# A helical minibinder against FabZ

The starting design was an 84-residue helical minibinder that rested its first two helices on FabZ, the 3-hydroxyacyl-[acyl-carrier-protein] dehydratase of Rhodospirillum rubrum. All structures and effects on binding described here came from computation, not experiment.

Target sequence: MQADPQENQVRTTVDIARIIDMIPHRYPFLMVDKLIDMVRGESAIGIKNVTINEPFFQGHFPNRPVMPGVLIVEAMAQTAAVLVVETLGVRAEGKIVYFMIVENARFRKPVIPGDQLRLHVAKERHRGNVWKFRGVAKVDEVVVAEATFAAMIMDEEPQP

Starting binder: GKEEEIRKIAEKYGRGVLFSLRNAYKIAKQVKDEIEHHIGLAKYYISELARLEKTTASEEIKEAARKLKKKFEKRLKKLEKEAQ

The two are predicted to dock like this:
């Protein structure tokens, strides 16, 4: 690889401290522990470590812990939101990312405590403030869920 | 003062939880899944909204949490009826 400093910024890691600064999600609904292999404007892999202590297992299901499929989609969406904020840089200041549309969600295998989700998200396109992503969630390189989803980038609204 | 800083931090946190749950409501309605999974998740969200309503010092966040909780409660009733 050529030693061009700009080419050396192709793949990056985003830690939890930065994720907390970039998206408004908070415990217990902030799902993504970090991003790896992020390529601005293109793709990223979100990491979610699924533990027995997840609060959503209390209701899903007390004696059979299975991560709800909706929350796997949510985790992919949060990964994409971080990618959007990182891609936009200063243009993301004062803006928030909403996920408005989910298409073709499929859940192929249960996700249980002990699993590490690798949440592959890739941008398909964007028009104006709407971004479309393909998401594929894997455990040990086996696809466990997939979805296509769209996010909207909006100005922050005045607080009540 | 120090109290004002703590209040601002707590309010920002509560707004983040509320944002998460508003977004979760929209996503949940669009994801096809087994009905028992939707029922379990709705119960979880209602529980967390009740917790936010009880713990927040902001009357605005409290009212917003109450309104969103009512939306999830209505959804839960629909889901439970469909599961019969």
């Amino acid at each position: 690889m050529q030693a061009d400093p700009q080419e050396n910024q192709v793949r990056t890691t985003v830690d939890i401290a930065r994720i907390i600064d970039m998206i408004p999600h908070r415990y217990p609904f902030l799902m993504v522990d970090k991003l790896i292999d992020m390529v601005r404007g293109e793709s990223a892999i979100g990491i979610k470590n699924v533990t027995i202590n997840e609060p959503f297992f209390q209701g899903h299901f007390p004696n059979r812990p299975v991560m709800p499929g909706v929350l796997i989609v949510e985790a992919m969406a949060q990964t994409a939101a971080v990618l959007v904020v990182e891609t936009l840089g200063v243009r993301a200041e004062g803006k928030i990312v909403y996920f408005m549309i989910v298409e073709n969600a499929r859940f192929r295998k249960p996700v249980i405590p002990g699993d590490q989700l690798r949440l592959h998200v890739a941008k398909e396109r964007h028009r104006g403030n709407v971004w479309k992503f393909r998401g594929v969630a894997k455990v040990d390189e086996v696809v466990v869920a997939e979805a296509t989803f769209a996010a909207m980038i909006m100005d922050e609204e005045p607080q009540p | 003062g120090k109290e004002e800083e703590i209040r601002k931090i707590a309010e920002k946190y509560g707004r983040g939880v509320l944002f998460s749950l508003r977004n979760a409501y929209k996503i949940a309605k669009q994801v096809k899944d087994e009905i028992e999974h939707h029922i379990g998740l709705a119960k979880y969200y209602i529980s967390e909204l009740a917790r936010l309503e009880k713990t927040t010092a902001s009357e605005e966040i409290k009212e917003a949490a109450r309104k969103l909780k009512k939306k999830f409660e209505k959804r839960l009733k629909k889901l439970e009826k469909e599961a019969q």

On helix 1, the binder's V17, S20 and L21 gathered around target F29, while Q30 hydrogen-bonded to the backbone of a target strand. On helix 2, H37 met target H60 and F61, L41 covered target P68, V70 and L71, and Y44, Y45 and E48 also converged on target F29.

## Y13→H

Histidine in place of Y13, on helix 1, was predicted to be helpful. The tyrosine had leaned on target R26 and hydrogen-bonded to the backbone of target Y27. The smaller ring kept both interactions and also packed against Y27, while binder R22 gained a hydrogen bond to the backbone of target P160. This variant became the current lead.

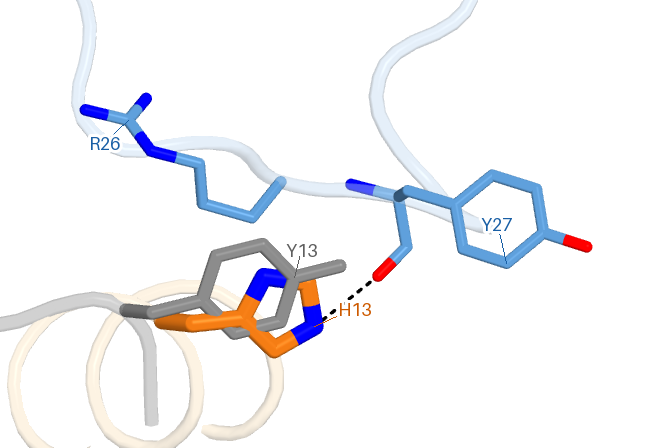
Y13→H beside target R26 and Y27, with the old side chain gray, the new one orange and target residues blue. Each close-up shows one of several predicted models, with close polar atoms joined by dashes; only those that persist from model to model count as bonds in the text.

## F19→Y and A50→S

Together, F19→Y and A50→S left computed binding about level. On helix 1, F19 had lain against target P24, H25, I96 and Y98. Tyrosine exchanged the Y98 contact for a hydrogen bond to the backbone of target V97, possibly an even trade. Position 50, on helix 2, had no lasting contact with the target in either form. Neither substitution was kept.

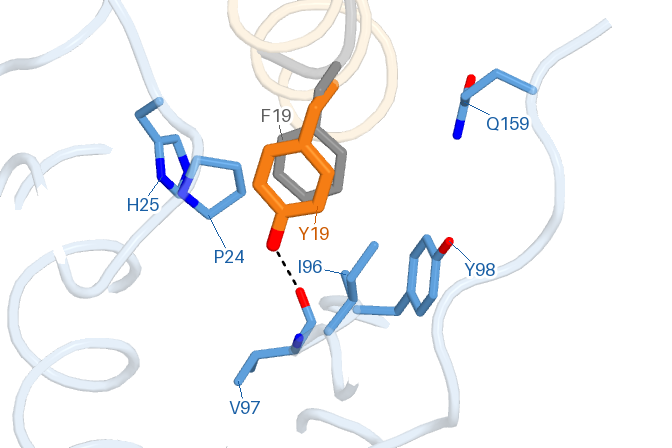
F19→Y among target P24, H25, I96, V97 and Y98.

## G40→A and Y45→R

The helix 2 pair G40→A and Y45→R was computed to be strongly unfavorable. G40 had only grazed target G59, whereas Y45 had covered target F29 and L71. The variant could not be placed reliably on the target. A charge on that nonpolar patch was a plausible cause, but its effect could not be separated from that of the alanine. The current lead stood.

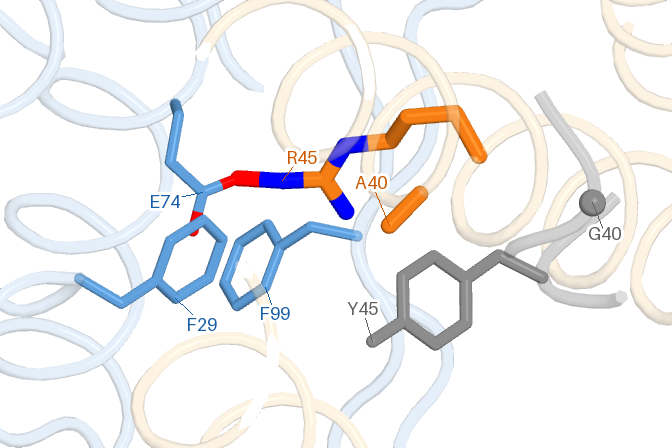
G40→A and Y45→R with target F29, E74 and F99, the earlier binder superimposed on the new pose.

## I27→K

Computed binding went down sharply with I27→K. This helix 1 isoleucine had nestled against target V73, E74 and V102, and with lysine the binder had no dependable pose. Although E74 might seem to invite a positive partner, the neighboring valines probably favored a branched hydrocarbon and made a charge costly to bury. Isoleucine stayed.

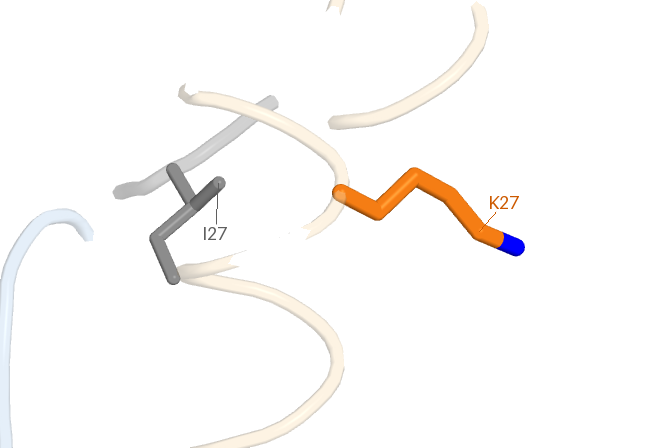
I27→K, with the earlier binder superimposed on the new pose.

## H13→Y and K78→E

Combining H13→Y with K78→E was expected to reduce affinity. The restored tyrosine kept its hydrogen bond to target Y27 but no longer packed against that residue. Binder R22 moved from target P160 to a salt bridge with target E157. Position 78, on helix 3, made no persistent target contact before or after. The loss was consistent with the earlier preference for histidine, although the charge reversal may have contributed. Both substitutions were dropped.

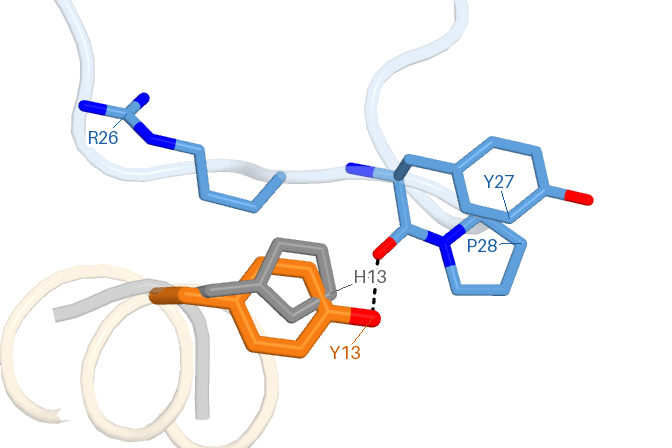
H13→Y beside target R26, Y27 and P28.

## L18→K

L18→K was predicted to be very harmful. The leucine, on helix 1, had touched P160 at the very end of the target chain, and the lysine variant's position on the target was uncertain. So peripheral a contact hardly explained the size of the loss; leucine may also have supported the binder's own fold. It was retained.

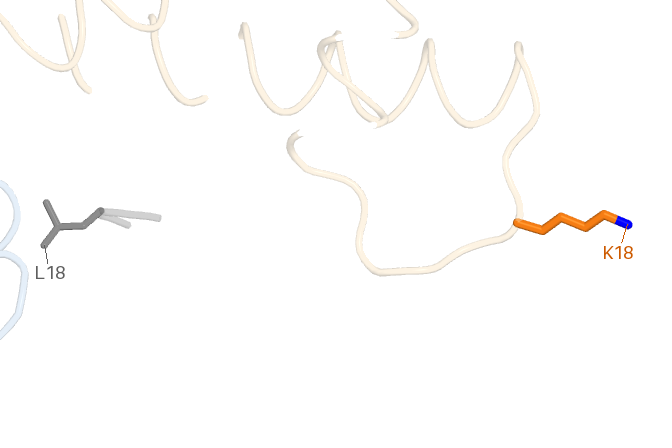
L18→K, with the previous binder overlaid on the new pose.

## N23→Q and K26→S

With N23→Q and K26→S, computed binding went down steeply. Both helix 1 residues had brushed target Y98 and F99, and N23 also lay close to target H25 and E74. Lengthening one side chain while shortening the other left no trustworthy arrangement of the complex. Those light contacts did not reveal why, or which substitution mattered, and the current lead was unchanged.

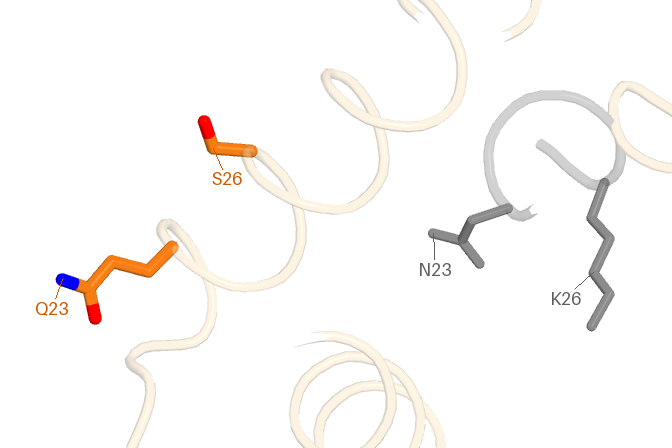
N23→Q and K26→S, with the previous binder overlaid on the new pose.

## F19→I

Isoleucine in place of F19 was computed to be unfavorable. It still reached target P24 and I96 but lost H25 and Y98, and binder H13 let go of target Y27. Since the variant carrying tyrosine here had held level, a broad aromatic ring seemed to span this surface better than a shorter, branched chain. F19 remained.

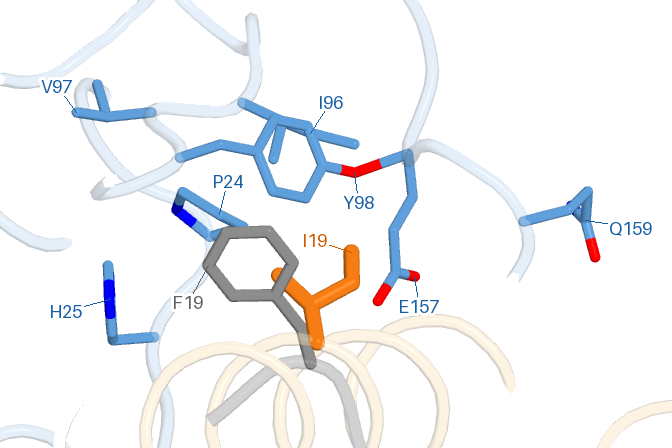
F19→I among target P24, H25, I96, V97 and Y98.

## H13→Q

H13→Q was predicted to be harmless but brought no gain. Glutamine gave up histidine's contacts with target Y27, stayed against target R26 and added a hydrogen bond to it. The Y27 contacts thus appeared replaceable, and the position may simply have preferred a polar side chain smaller than tyrosine. The current lead kept histidine.

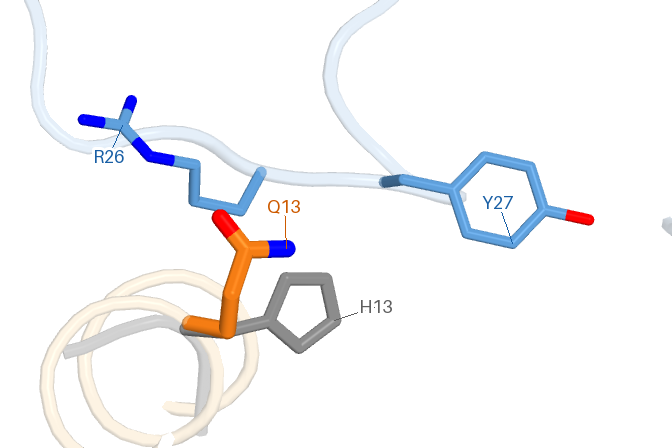
H13→Q beside target R26 and Y27.

## L21→V

L21→V was expected to reduce affinity greatly. The helix 1 leucine had belonged to the cluster around target F29, and no reliable pose emerged with valine. Valine has less reach and, being branched next to the backbone, suits a helix less well. Either property could have disturbed the cluster. The substitution was discarded.

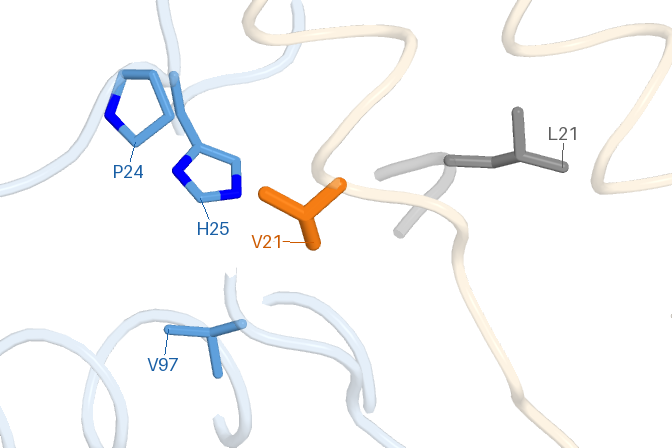
L21→V with target P24, H25 and V97, the earlier binder superimposed on the new pose.

## Y44→F

Removing a hydroxyl through Y44→F was computed to be neutral. On helix 2, phenylalanine preserved the tyrosine's packing against target F29, P55 and F56 and also touched P28. The ring, rather than its hydroxyl, apparently did the work on this nonpolar surface. The variant was not carried forward.

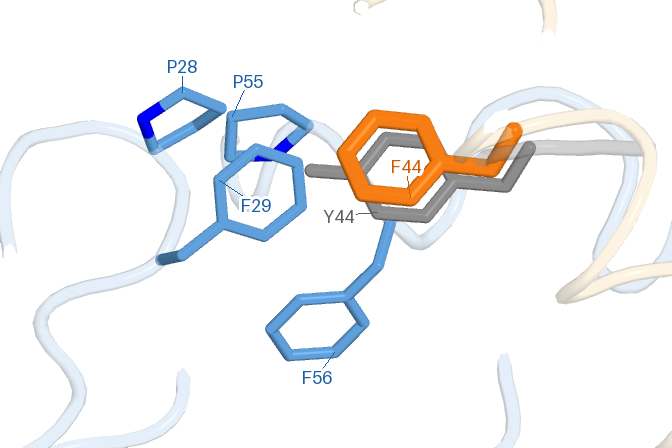
Y44→F among target P28, F29, P55 and F56.

## G1→S and G40→F

Computed binding went up with G1→S and G40→F. Neither residue at the binder's N-terminus engaged the target steadily. On helix 2, where glycine had scarcely reached target G59, F40 lay against target F56, G59, H60 and P68. The backbone of binder A24 also gained a hydrogen bond to target E74. Filling vacant space with an aromatic ring was the likelier explanation, though neither substitution was tried alone. Both entered the current lead.

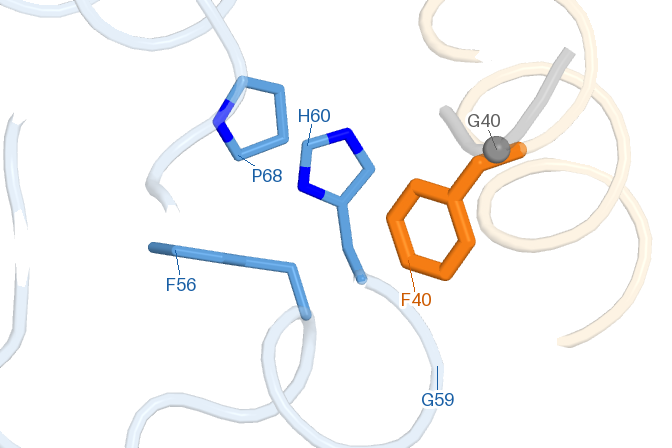
G40→F among target F56, G59, H60 and P68.

## E48→Y

E48→Y was predicted to be slightly helpful. Glutamate and tyrosine at this helix 2 position both contacted target P28 and F29. With the partners unchanged, the small gain may have come from an aromatic face matching proline and phenylalanine better than a charged side chain did. This variant became the current lead.

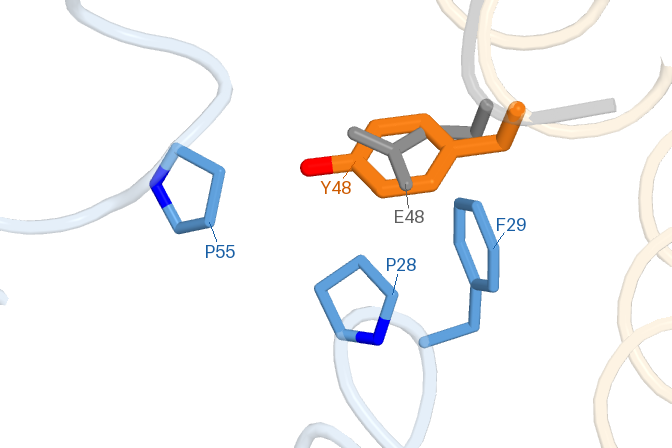
E48→Y beside target P28, F29 and P55.

## Q30→W

Q30→W made little difference to computed binding. At the end of helix 1, glutamine had hydrogen-bonded to the backbone of target M100 and V102 and rested on I101. Tryptophan kept the M100 bond and the I101 contact but met V102 through packing instead. Added nonpolar contact perhaps offset the lost hydrogen bond. Glutamine stayed.

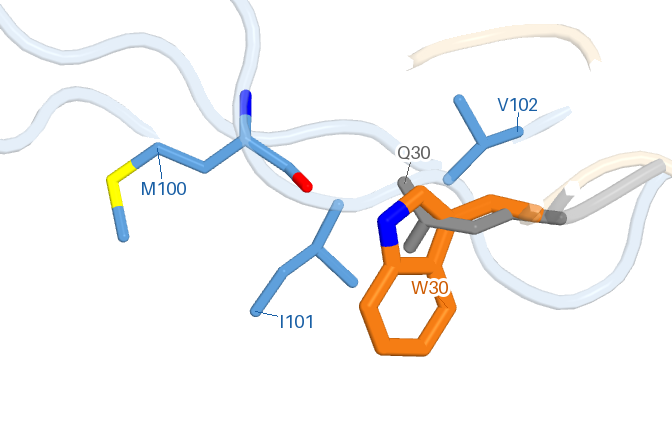
Q30→W along target M100, I101 and V102.

## N23→Y

Tyrosine in place of N23 was computed to be highly unfavorable. In the current lead, this helix 1 asparagine sat against target Y98, whereas the variant could not be positioned with any certainty. Both variants that enlarged residue 23 fared badly, suggesting limited room, although only this one isolated the position. It was rejected.

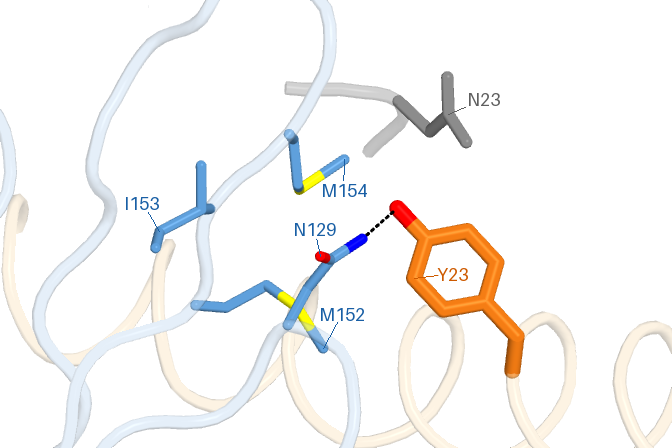
N23→Y with target N129, M152, I153 and M154, the earlier binder superimposed on the new pose.

## The final design and the target's preferences

The best design carried G1→S, Y13→H, G40→F and E48→Y. Its predicted binding was far better than that of the starting design, and its interface was modelled with confidence.

Final binder: SKEEEIRKIAEKHGRGVLFSLRNAYKIAKQVKDEIEHHIFLAKYYISYLARLEKTTASEEIKEAARKLKKKFEKRLKKLEKEAQ

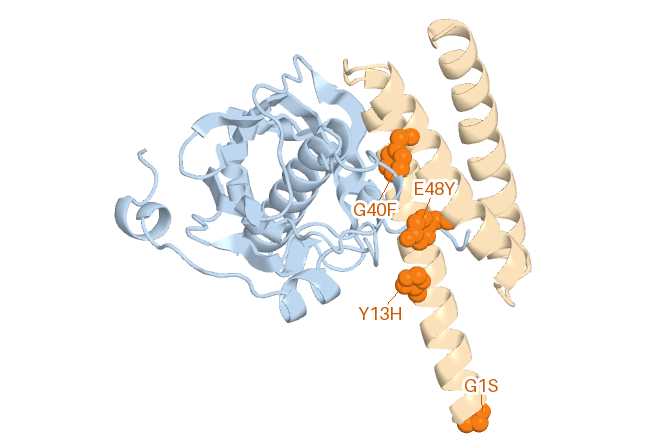
The whole final complex, with the target pale blue, the binder pale orange and side chains that differ from the start as orange spheres.

The predictions favored nonpolar coverage of target F29 and its neighbors, supplied by the binder's L21 and Y45, either tyrosine or phenylalanine at 44 and, by a small margin, tyrosine at 48. They also favored an aromatic ring at binder position 19 against target P24 and H25, isoleucine at 27 against target V73 and V102, and probably phenylalanine at 40 beside target F56 and H60.

Among the binder's polar positions, histidine or glutamine suited 13, next to target R26, and compact asparagine suited 23. At 30, either glutamine or tryptophan could hydrogen-bond to the target strand. The changes to avoid, according to the predictions, were lysine at 18 or 27, isoleucine at 19, valine at 21, added bulk at 23 and, less certainly, arginine at 45.